The surface this nanobody covers on its target, an SRPBCC family protein from a Gammaproteobacteria bacterium, consists of one face of a helix and the neighbouring loops and strands. It is largely nonpolar, with methionines, prolines and several glycines that leave backbone accessible. All structures and outcomes here are computed predictions, and none has been confirmed by experiment.

Target sequence: MQSIRLEQELACPASAVWEIVSDVCRSDWVPMVDAIALDGDVRSFEMAGVGSIQERILEVDHDALRLRYSAISTPANIEHHLATICIVPDGDSCVLQWTTEIAPDQYADTVRGGMQLSIAELRKVLEP

Starting nanobody: QVQLVESGGGSVQAGGSLRLSCAASGTILLFAAVGWFRQAPGKEREGVAALRPALVETYYADSVKGRFTVSLDNAKNTVYLQMNSLKPEDTALYYCAAVEGGKRVGLLPEEVDYWGQGTQVTVSA

The predicted pose of the binder on its target:
């Protein structure tokens, strides 16, 4: 099992970032995904080149600006996945902190790559 | 337009090792498949090894299984072919190949969207 941690400084208020991140069905910052459906606490989507994915939303804390979720169905042979996104305010800017626990270790590089791509797309969405 | 640039080819004696690299201008994680083909003089181009980047699934031709390893470094946006225990019959021009995301197909020659220019591997007896 590996724990992946990324941090990204963003030149916009934490509230702007949290509005996007807390909207768990918003797909415009999720690479290879055109639409996300939510049924209860499970979001489902098709990821191009990968297949069908389901994730359980474990926590949406609007006070702590924290989202936690876990993959529960994927085409990959994942044994463990737990992701946490926190938005830390810093005046008129903020820091996005993204931690993902993943097992087996062979998926760690791919998961890190996907997180980096999502951050790049998030930055594009945040641009005026 | 995605460009694929191979490197790492060369000459080696039988039993030796080489590592091929393929750098891509497009994000490799977003391809449905990426991999390696080879073509020896007078023969048809054949699949050697492939990987589905997001699923970390690998495929090998029977002739190279156990000797060759395909891998991906997402940070460097590069796919590798580690070739060990090389034989004279591995002599060929090696091509990097990729299939665009959104396609639900394997790495077959007719399904390849992008080809590299190739890098020569020569294995002497």
């Amino acid at each position: 099992m590996q724990s992946i941690r990324l941090e990204q400084e963003l030149a916009c208020p934490a509230s702007a970032v949290w509005e996007i991140v807390s909207d768990v069905c918003r797909s415009d910052w999720v690479p290879m995904v055109d639409a996300i459906a939510l049924d209860g606490d499970v979001r489902s989507f098709e990821m191009a080149g990968v297949g069908s994915i389901q994730e359980r939303i474990l926590e949406v804390d609007h006070d702590a600006l924290r989202l936690r979720y876990s993959a529960i169905s994927t085409p990959a042979n994942i044994e463990h996945h737990l992701a946490t996104i926190c938005i830390v305010p810093d005046g008129d800017s903020c820091v996005l902190q993204w931690t993902t626990e993943i097992a087996p270790d062979q998926y760690a590089d791919t998961v890190r790559g996907g997180m980096q791509l999502s951050i790049a797309e998030l930055r594009k969405v945040l641009e005026p | 337009q995605v460009q694929l640039v191979e490197s790492g080819g060369g000459s080696v004696q039988a039993g030796g090792s080489l590592r091929l690299s393929c750098a891509a201008s497009g994000t490799i994680l977003l391809f449905a498949a990426v991999g390696w083909f080879r073509q020896a003089p007078g023969k048809e181009r054949e699949g050697v090894a492939a990987l589905r980047p997001a699923l970390v699934e690998t495929y090998y031709a029977d002739s190279v299984k156990g000797r060759f390893t395909v891998s991906l470094d997402n940070a460097k946006n590069t796919v590798y072919l580690q070739m060990n225990s090389l034989k004279p019959e591995d002599t060929a021009l090696y091509y990097c190949a990729a299939v665009e995301g959104g396609k639900r197909v394997g790495l077959l020659p007719e399904e390849v969207d992008y080809w590299g220019q190739g890098t020569q591997v020569t294995v002497s007896a």

Numbering is sequential along each chain rather than by an antibody scheme. At the start, the binder's CDR1 residues Thr27, Leu29 and Leu30 gather around target Leu117. In CDR2, Pro53 makes a backbone hydrogen bond to target Thr110, Leu55 rests on target Pro75 and Ala76, and Val56 meets target Tyr107. The binder's framework Asn74 hydrogen bonds to target Asp109.

## Variant 1: position 53

Changing binder Pro53 to Thr is predicted to be deleterious. The backbone bond to target Thr110 gives way to a complex that cannot be placed reliably. Proline restricts the backbone, so it may help hold CDR2 in shape.

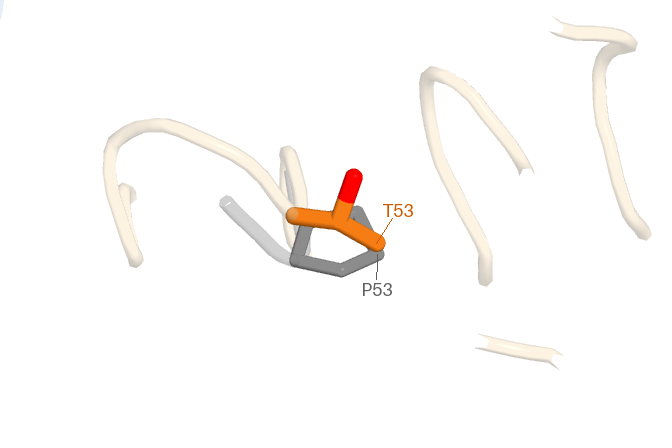
Pro53 to Thr is laid onto the earlier pose, with the old side chain gray and the new one orange; target residues, blue in other close-ups, are too distant to appear. The close-ups each come from a single predicted structure, whose polar contacts are dashed; a bond that most other predictions lack is treated as absent in the text.

## Variant 2: position 101

Binder Gly101 to His, in CDR3, is also predicted to be deleterious. The glycine has no steady target contact and the variant's pose is uncertain, so contacts do not explain the loss.

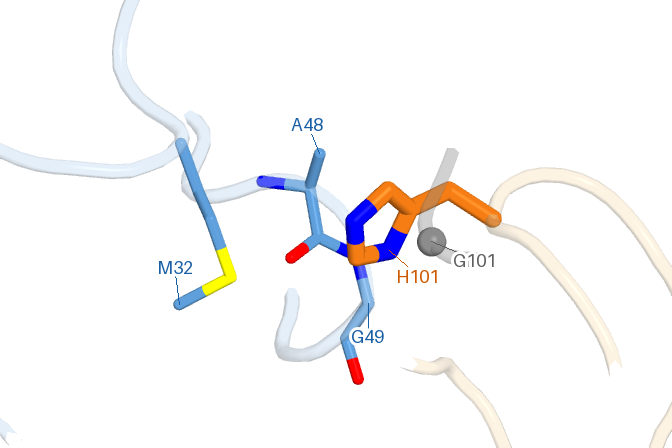
Gly101 to His is shown with target Met32, Ala48 and Gly49.

## Variant 3: position 56

For binder Val56 to Thr, the prediction is deleterious. Valine lies against target Tyr107, while the variant has no dependable placement. Threonine swaps a methyl for a hydroxyl, which probably suits the aromatic ring less well.

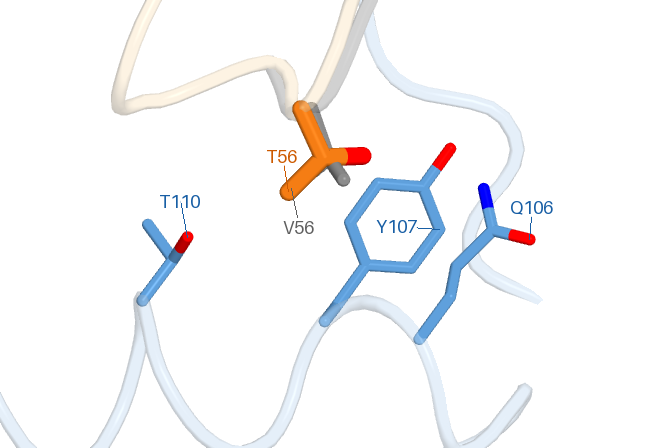
Val56 to Thr is shown with target Gln106, Tyr107 and Thr110.

## Variant 4: position 55

Mutating binder Leu55 to Asp is predicted to be deleterious. Leucine covers target Pro75 and Ala76, which offer little to compensate a buried charge. That may be why no convincing pose emerges.

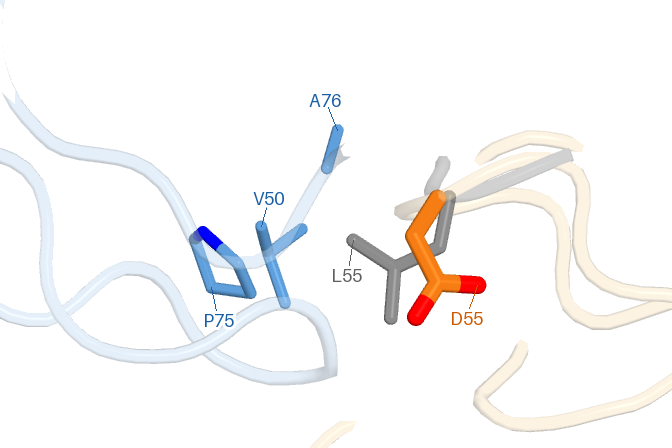
Leu55 to Asp is laid onto the earlier pose beside target Val50, Pro75 and Ala76.

## Variant 5: position 55

Binder Leu55 to Tyr likewise comes out as deleterious in the prediction. Its placement is unresolved, but a rigid ring with a polar tip may fit target Pro75 and Ala76 less well than leucine.

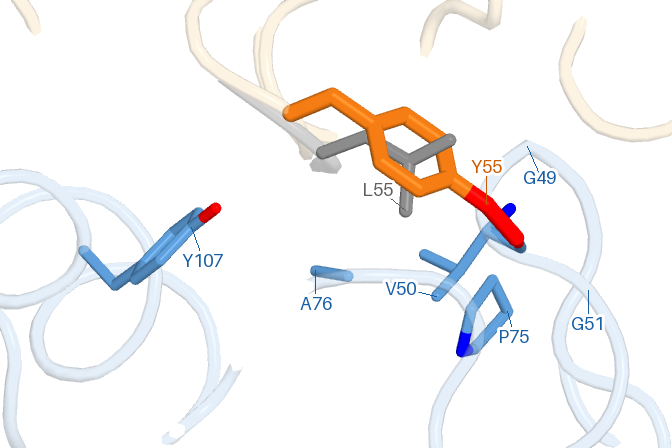
Leu55 to Tyr appears among target residues including Val50, Pro75, Ala76 and Tyr107.

## Variant 6: positions 27 and 29

Together, binder Thr27 to Gly and Leu29 to Met are predicted to be deleterious. Both original residues touch target Leu117, and Leu29 also meets target Gly113. The variant docks ambiguously; either mutation could make CDR1 more mobile.

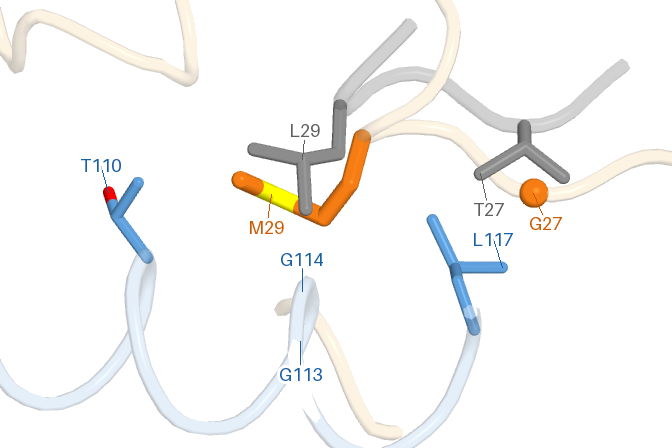
Thr27 to Gly and Leu29 to Met appear with target Thr110, Gly113, Gly114 and Leu117.

## Variant 7: positions 55 and 102

Pairing binder Leu55 to Ile with Gly102 to Leu has a deleterious predicted effect. One alters the branching against target Pro75 and Ala76, and the other adds bulk where CDR3 grazes target Ala48 and Gly49. The new pose is unreliable, and either could be responsible.

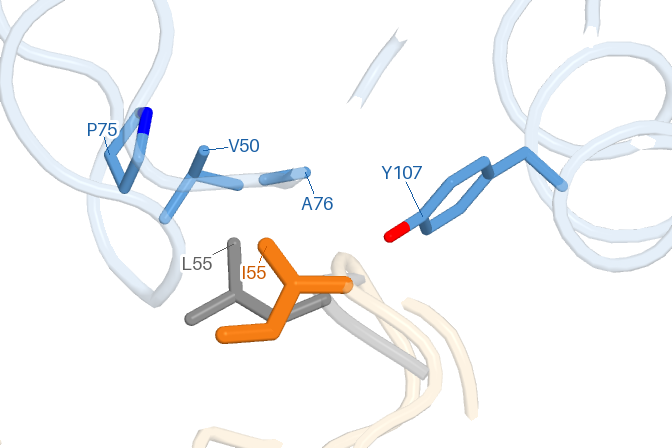
Leu55 to Ile is shown with target Val50, Pro75, Ala76 and Tyr107.

## Variant 8: positions 54 and 55

Binder Ala54 to Tyr with Leu55 to Tyr is predicted to be deleterious, leaving the starting sequence as the working design. Ala54 only brushes target Val50 and Thr110, and the variant finds no clear pose. Tyr55 is already unfavorable alone, so this says little about Tyr54.

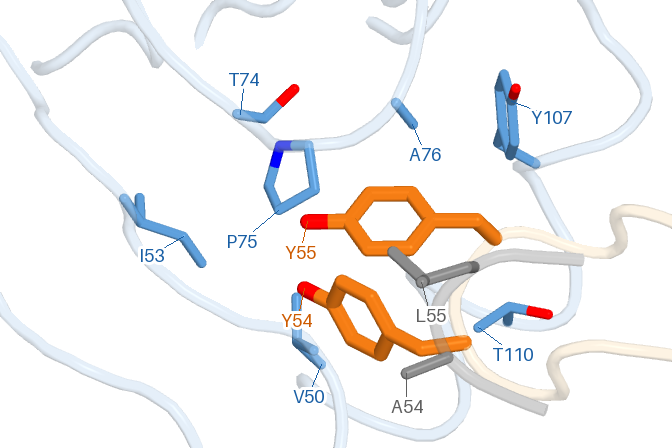
Ala54 to Tyr and Leu55 to Tyr appear among target residues including Val50, Pro75, Tyr107 and Thr110.

## Variant 9: positions 28 and 54

Binder Ile28 to Thr with Ala54 to Phe is predicted to be strongly beneficial, and this becomes the working design. Phe54 turns alanine's light touch into packing against target Val50 and Thr110, with a backbone hydrogen bond to the latter. In CDR1, Ile28 has no steady contact, and Thr28 only grazes target Leu117.

The pose also shifts. Binder Leu30 gains target Thr110 and Gly113, binder Phe31 gains target Pro31, and binder Thr27 and Leu29 lose their packing on the helix. This variant alone cannot separate the two mutations.

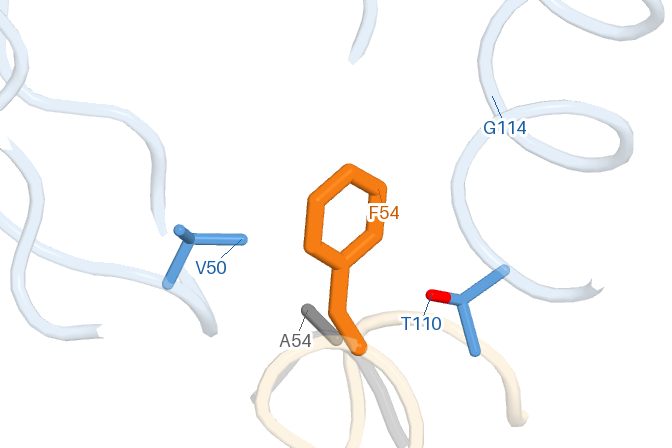
Ala54 to Phe is shown with target Val50, Thr110 and Gly114.

## Variant 10: positions 101 and 102

The prediction for binder Gly101 to Gln plus Gly102 to Leu is deleterious. Gln101 loses glycine's faint contact with target Met32, Ala48 and Gly49, while Leu102 still only skims Gly49. Among other rearrangements, binder Phe31 and Leu55 lose their packing on target Val50, which may account for the cost.

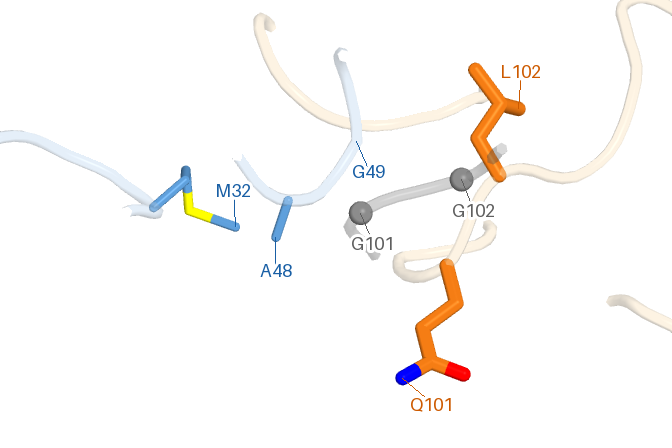
Gly101 to Gln and Gly102 to Leu appear with target Met32, Ala48 and Gly49.

## Variant 11: position 101

In this background, binder Gly101 to His is predicted to be neutral and is not kept. Histidine settles against target Met32 and Ala48, which glycine hardly reaches, and binder Phe54 gains target Met47. The cost of burying a polar ring may offset the added packing.

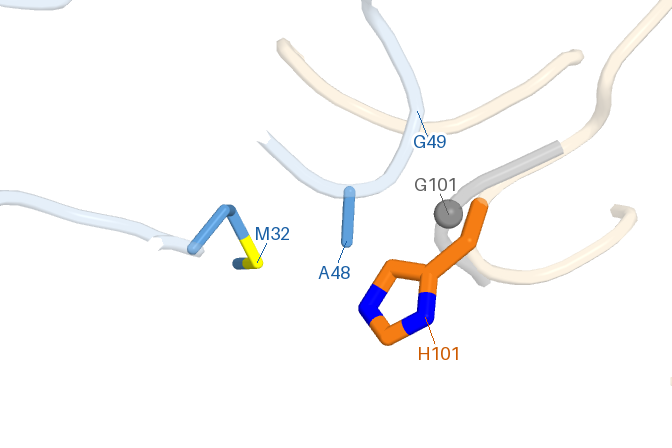
Gly101 to His appears beside target Met32, Ala48 and Gly49.

## Variant 12: positions 52 and 101

Combining binder Arg52 to Tyr and Gly101 to Trp is predicted to be strongly deleterious. Arg52, in CDR2, hydrogen bonds to the backbone of target Gly49. No trustworthy pose remains, perhaps because that bond is lost or because tryptophan crowds the same target loop.

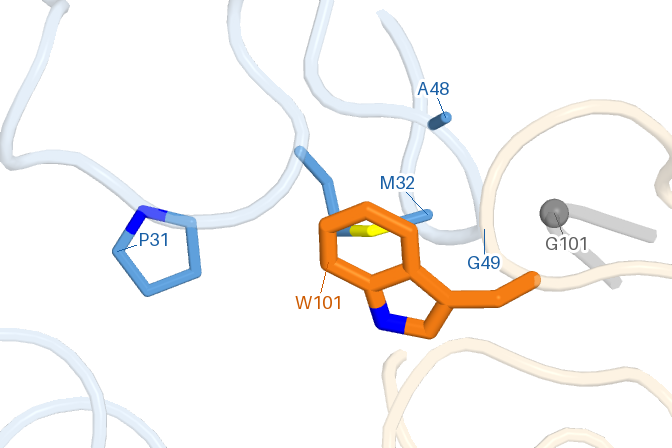
Gly101 to Trp is laid onto the earlier pose beside target Pro31, Met32, Ala48 and Gly49.

## Variant 13: positions 31 and 52

A strongly deleterious effect is predicted for binder Phe31 to Asp with Arg52 to Glu. Phe31, in CDR1, occupies a hydrophobic patch of target Pro31, Met32, Met47, Val50 and Leu117. Aspartate would bury a charge there, and glutamate cannot donate arginine's hydrogen bond to target Gly49. Either could explain why the complex is no longer well defined.

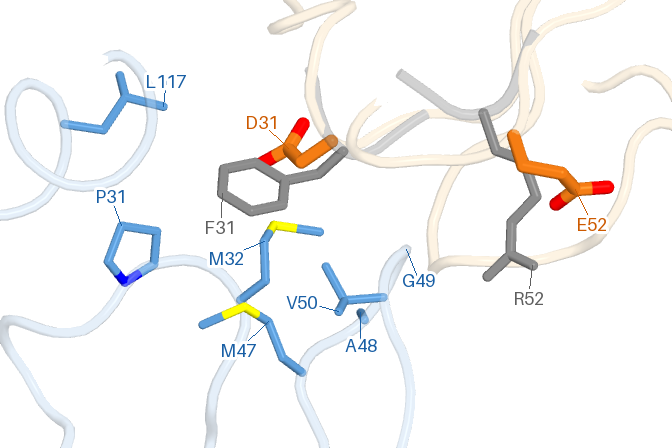
Phe31 to Asp and Arg52 to Glu are laid onto the earlier pose among target residues including Met32, Gly49, Val50 and Leu117.

## Variant 14: position 54

Reverting binder Phe54 to Ala is predicted to be beneficial, giving a new working design that retains Thr28. Alanine only brushes target Gly49, Val50, Tyr107 and Thr110, and binder Leu55 loses its packing on target Val50. The backbone bond to target Thr110 passes from binder position 54 back to Pro53. The smaller side chain may let CDR2 sit more comfortably, and the result points to Thr28 as the source of the earlier gain.

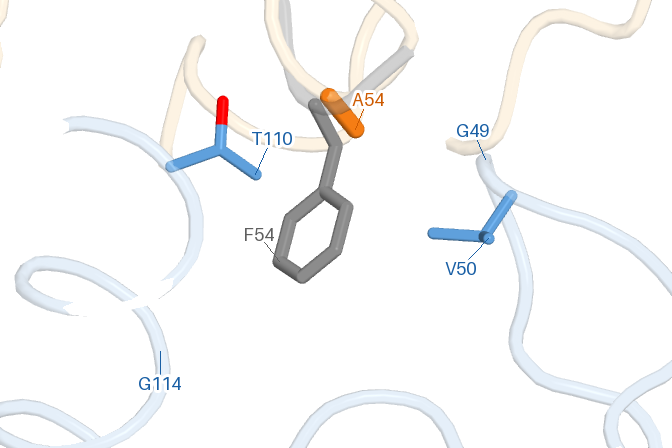
Phe54 to Ala is shown with target Gly49, Val50, Thr110 and Gly114.

## Variant 15: position 101

With Ala54 restored, binder Gly101 to His is again predicted to be neutral, so glycine stays. Histidine replaces a light touch on target Ala48 and Gly49 with packing against Met32 and Ala48. Extra contact does not necessarily improve a design.

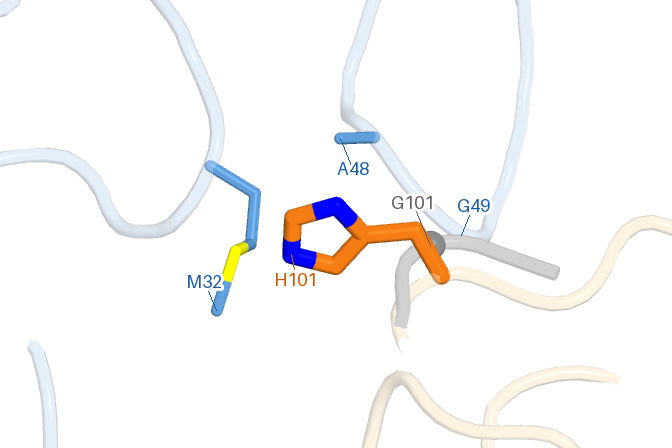
Gly101 to His is drawn with target Met32, Ala48 and Gly49.

## Variant 16: positions 52 and 54

Binder Arg52 to Lys with Ala54 to Phe is predicted to be strongly deleterious. Lysine keeps the charge but loses the hydrogen bond to target Gly49. Binder Phe54 and Thr28 gain packing on target Val50 and Leu117 respectively, while binder Leu55 loses target Ala76. Phe54 alone carries a smaller penalty, judging from variant 14, so lysine probably adds to the loss.

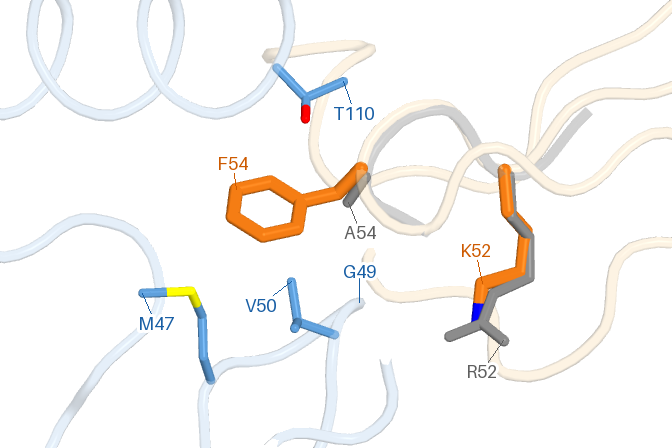
Arg52 to Lys and Ala54 to Phe appear with target Met47, Gly49, Val50 and Thr110.

## Variant 17: positions 52 and 55

Changing binder Arg52 to Leu and Leu55 to Met is predicted to be deleterious. Met55 keeps target Pro75 and Ala76 and adds Val50, and binder Thr28 gains packing on target Leu117. Leu52 cannot make arginine's bond to target Gly49, a plausible cause, though the mutations are not tested separately.

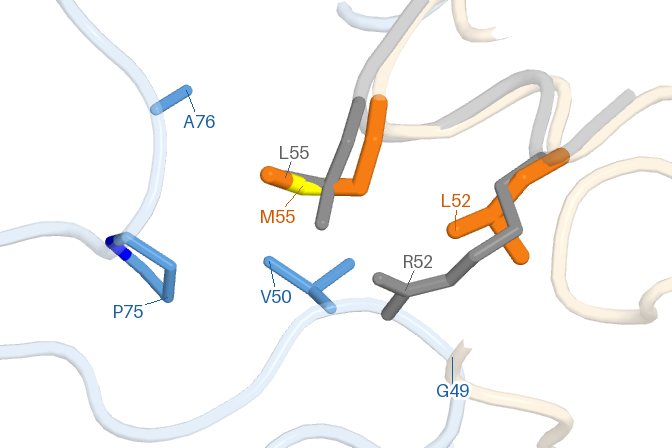
Arg52 to Leu and Leu55 to Met appear with target Gly49, Val50, Pro75 and Ala76.

## What the predictions favor

The best design is variant 14: QVQLVESGGGSVQAGGSLRLSCAASGTTLLFAAVGWFRQAPGKEREGVAALRPALVETYYADSVKGRFTVSLDNAKNTVYLQMNSLKPEDTALYYCAAVEGGKRVGLLPEEVDYWGQGTQVTVSA

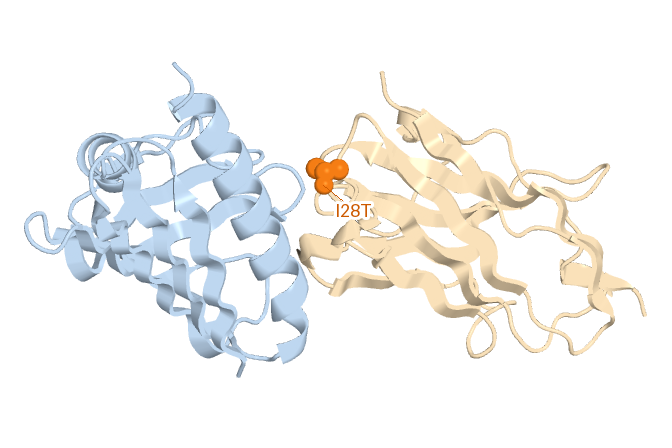
The whole final complex has the target in pale blue and the binder in pale orange, with the side chain from Ile28 to Thr as orange spheres.

This design differs from the start only by Ile28 to Thr, yet it is predicted to be far better, with moderate confidence in the interface. Thr28 hardly touches the target, so its effect may be indirect, through the shape or seating of CDR1.

The predictions favor a hydrophobic interface built from CDR1 and CDR2. Binder Phe31 supplies an aromatic ring for target Pro31, Met32, Val50 and Leu117. The binder's aliphatic side chains cover the rest: Leu30 on target Thr110 and Gly113, Leu55 on target Pro75 and Ala76, and Val56 on target Tyr107. Hydrogen bonds link binder Arg52 to the target Gly49 backbone, the binder Pro53 backbone to target Thr110, and binder Asn74 to the target Asp109 backbone.

On the binder, the predictions also favor threonine at 28, proline at 53 and alanine over phenylalanine at 54. They disfavor aspartate or tyrosine at 55 and threonine at 56. Every variant replacing Phe31 or Arg52 fares worse, although always with a second mutation present. Larger side chains at 101 and 102 bring no predicted gain, so both can stay glycine.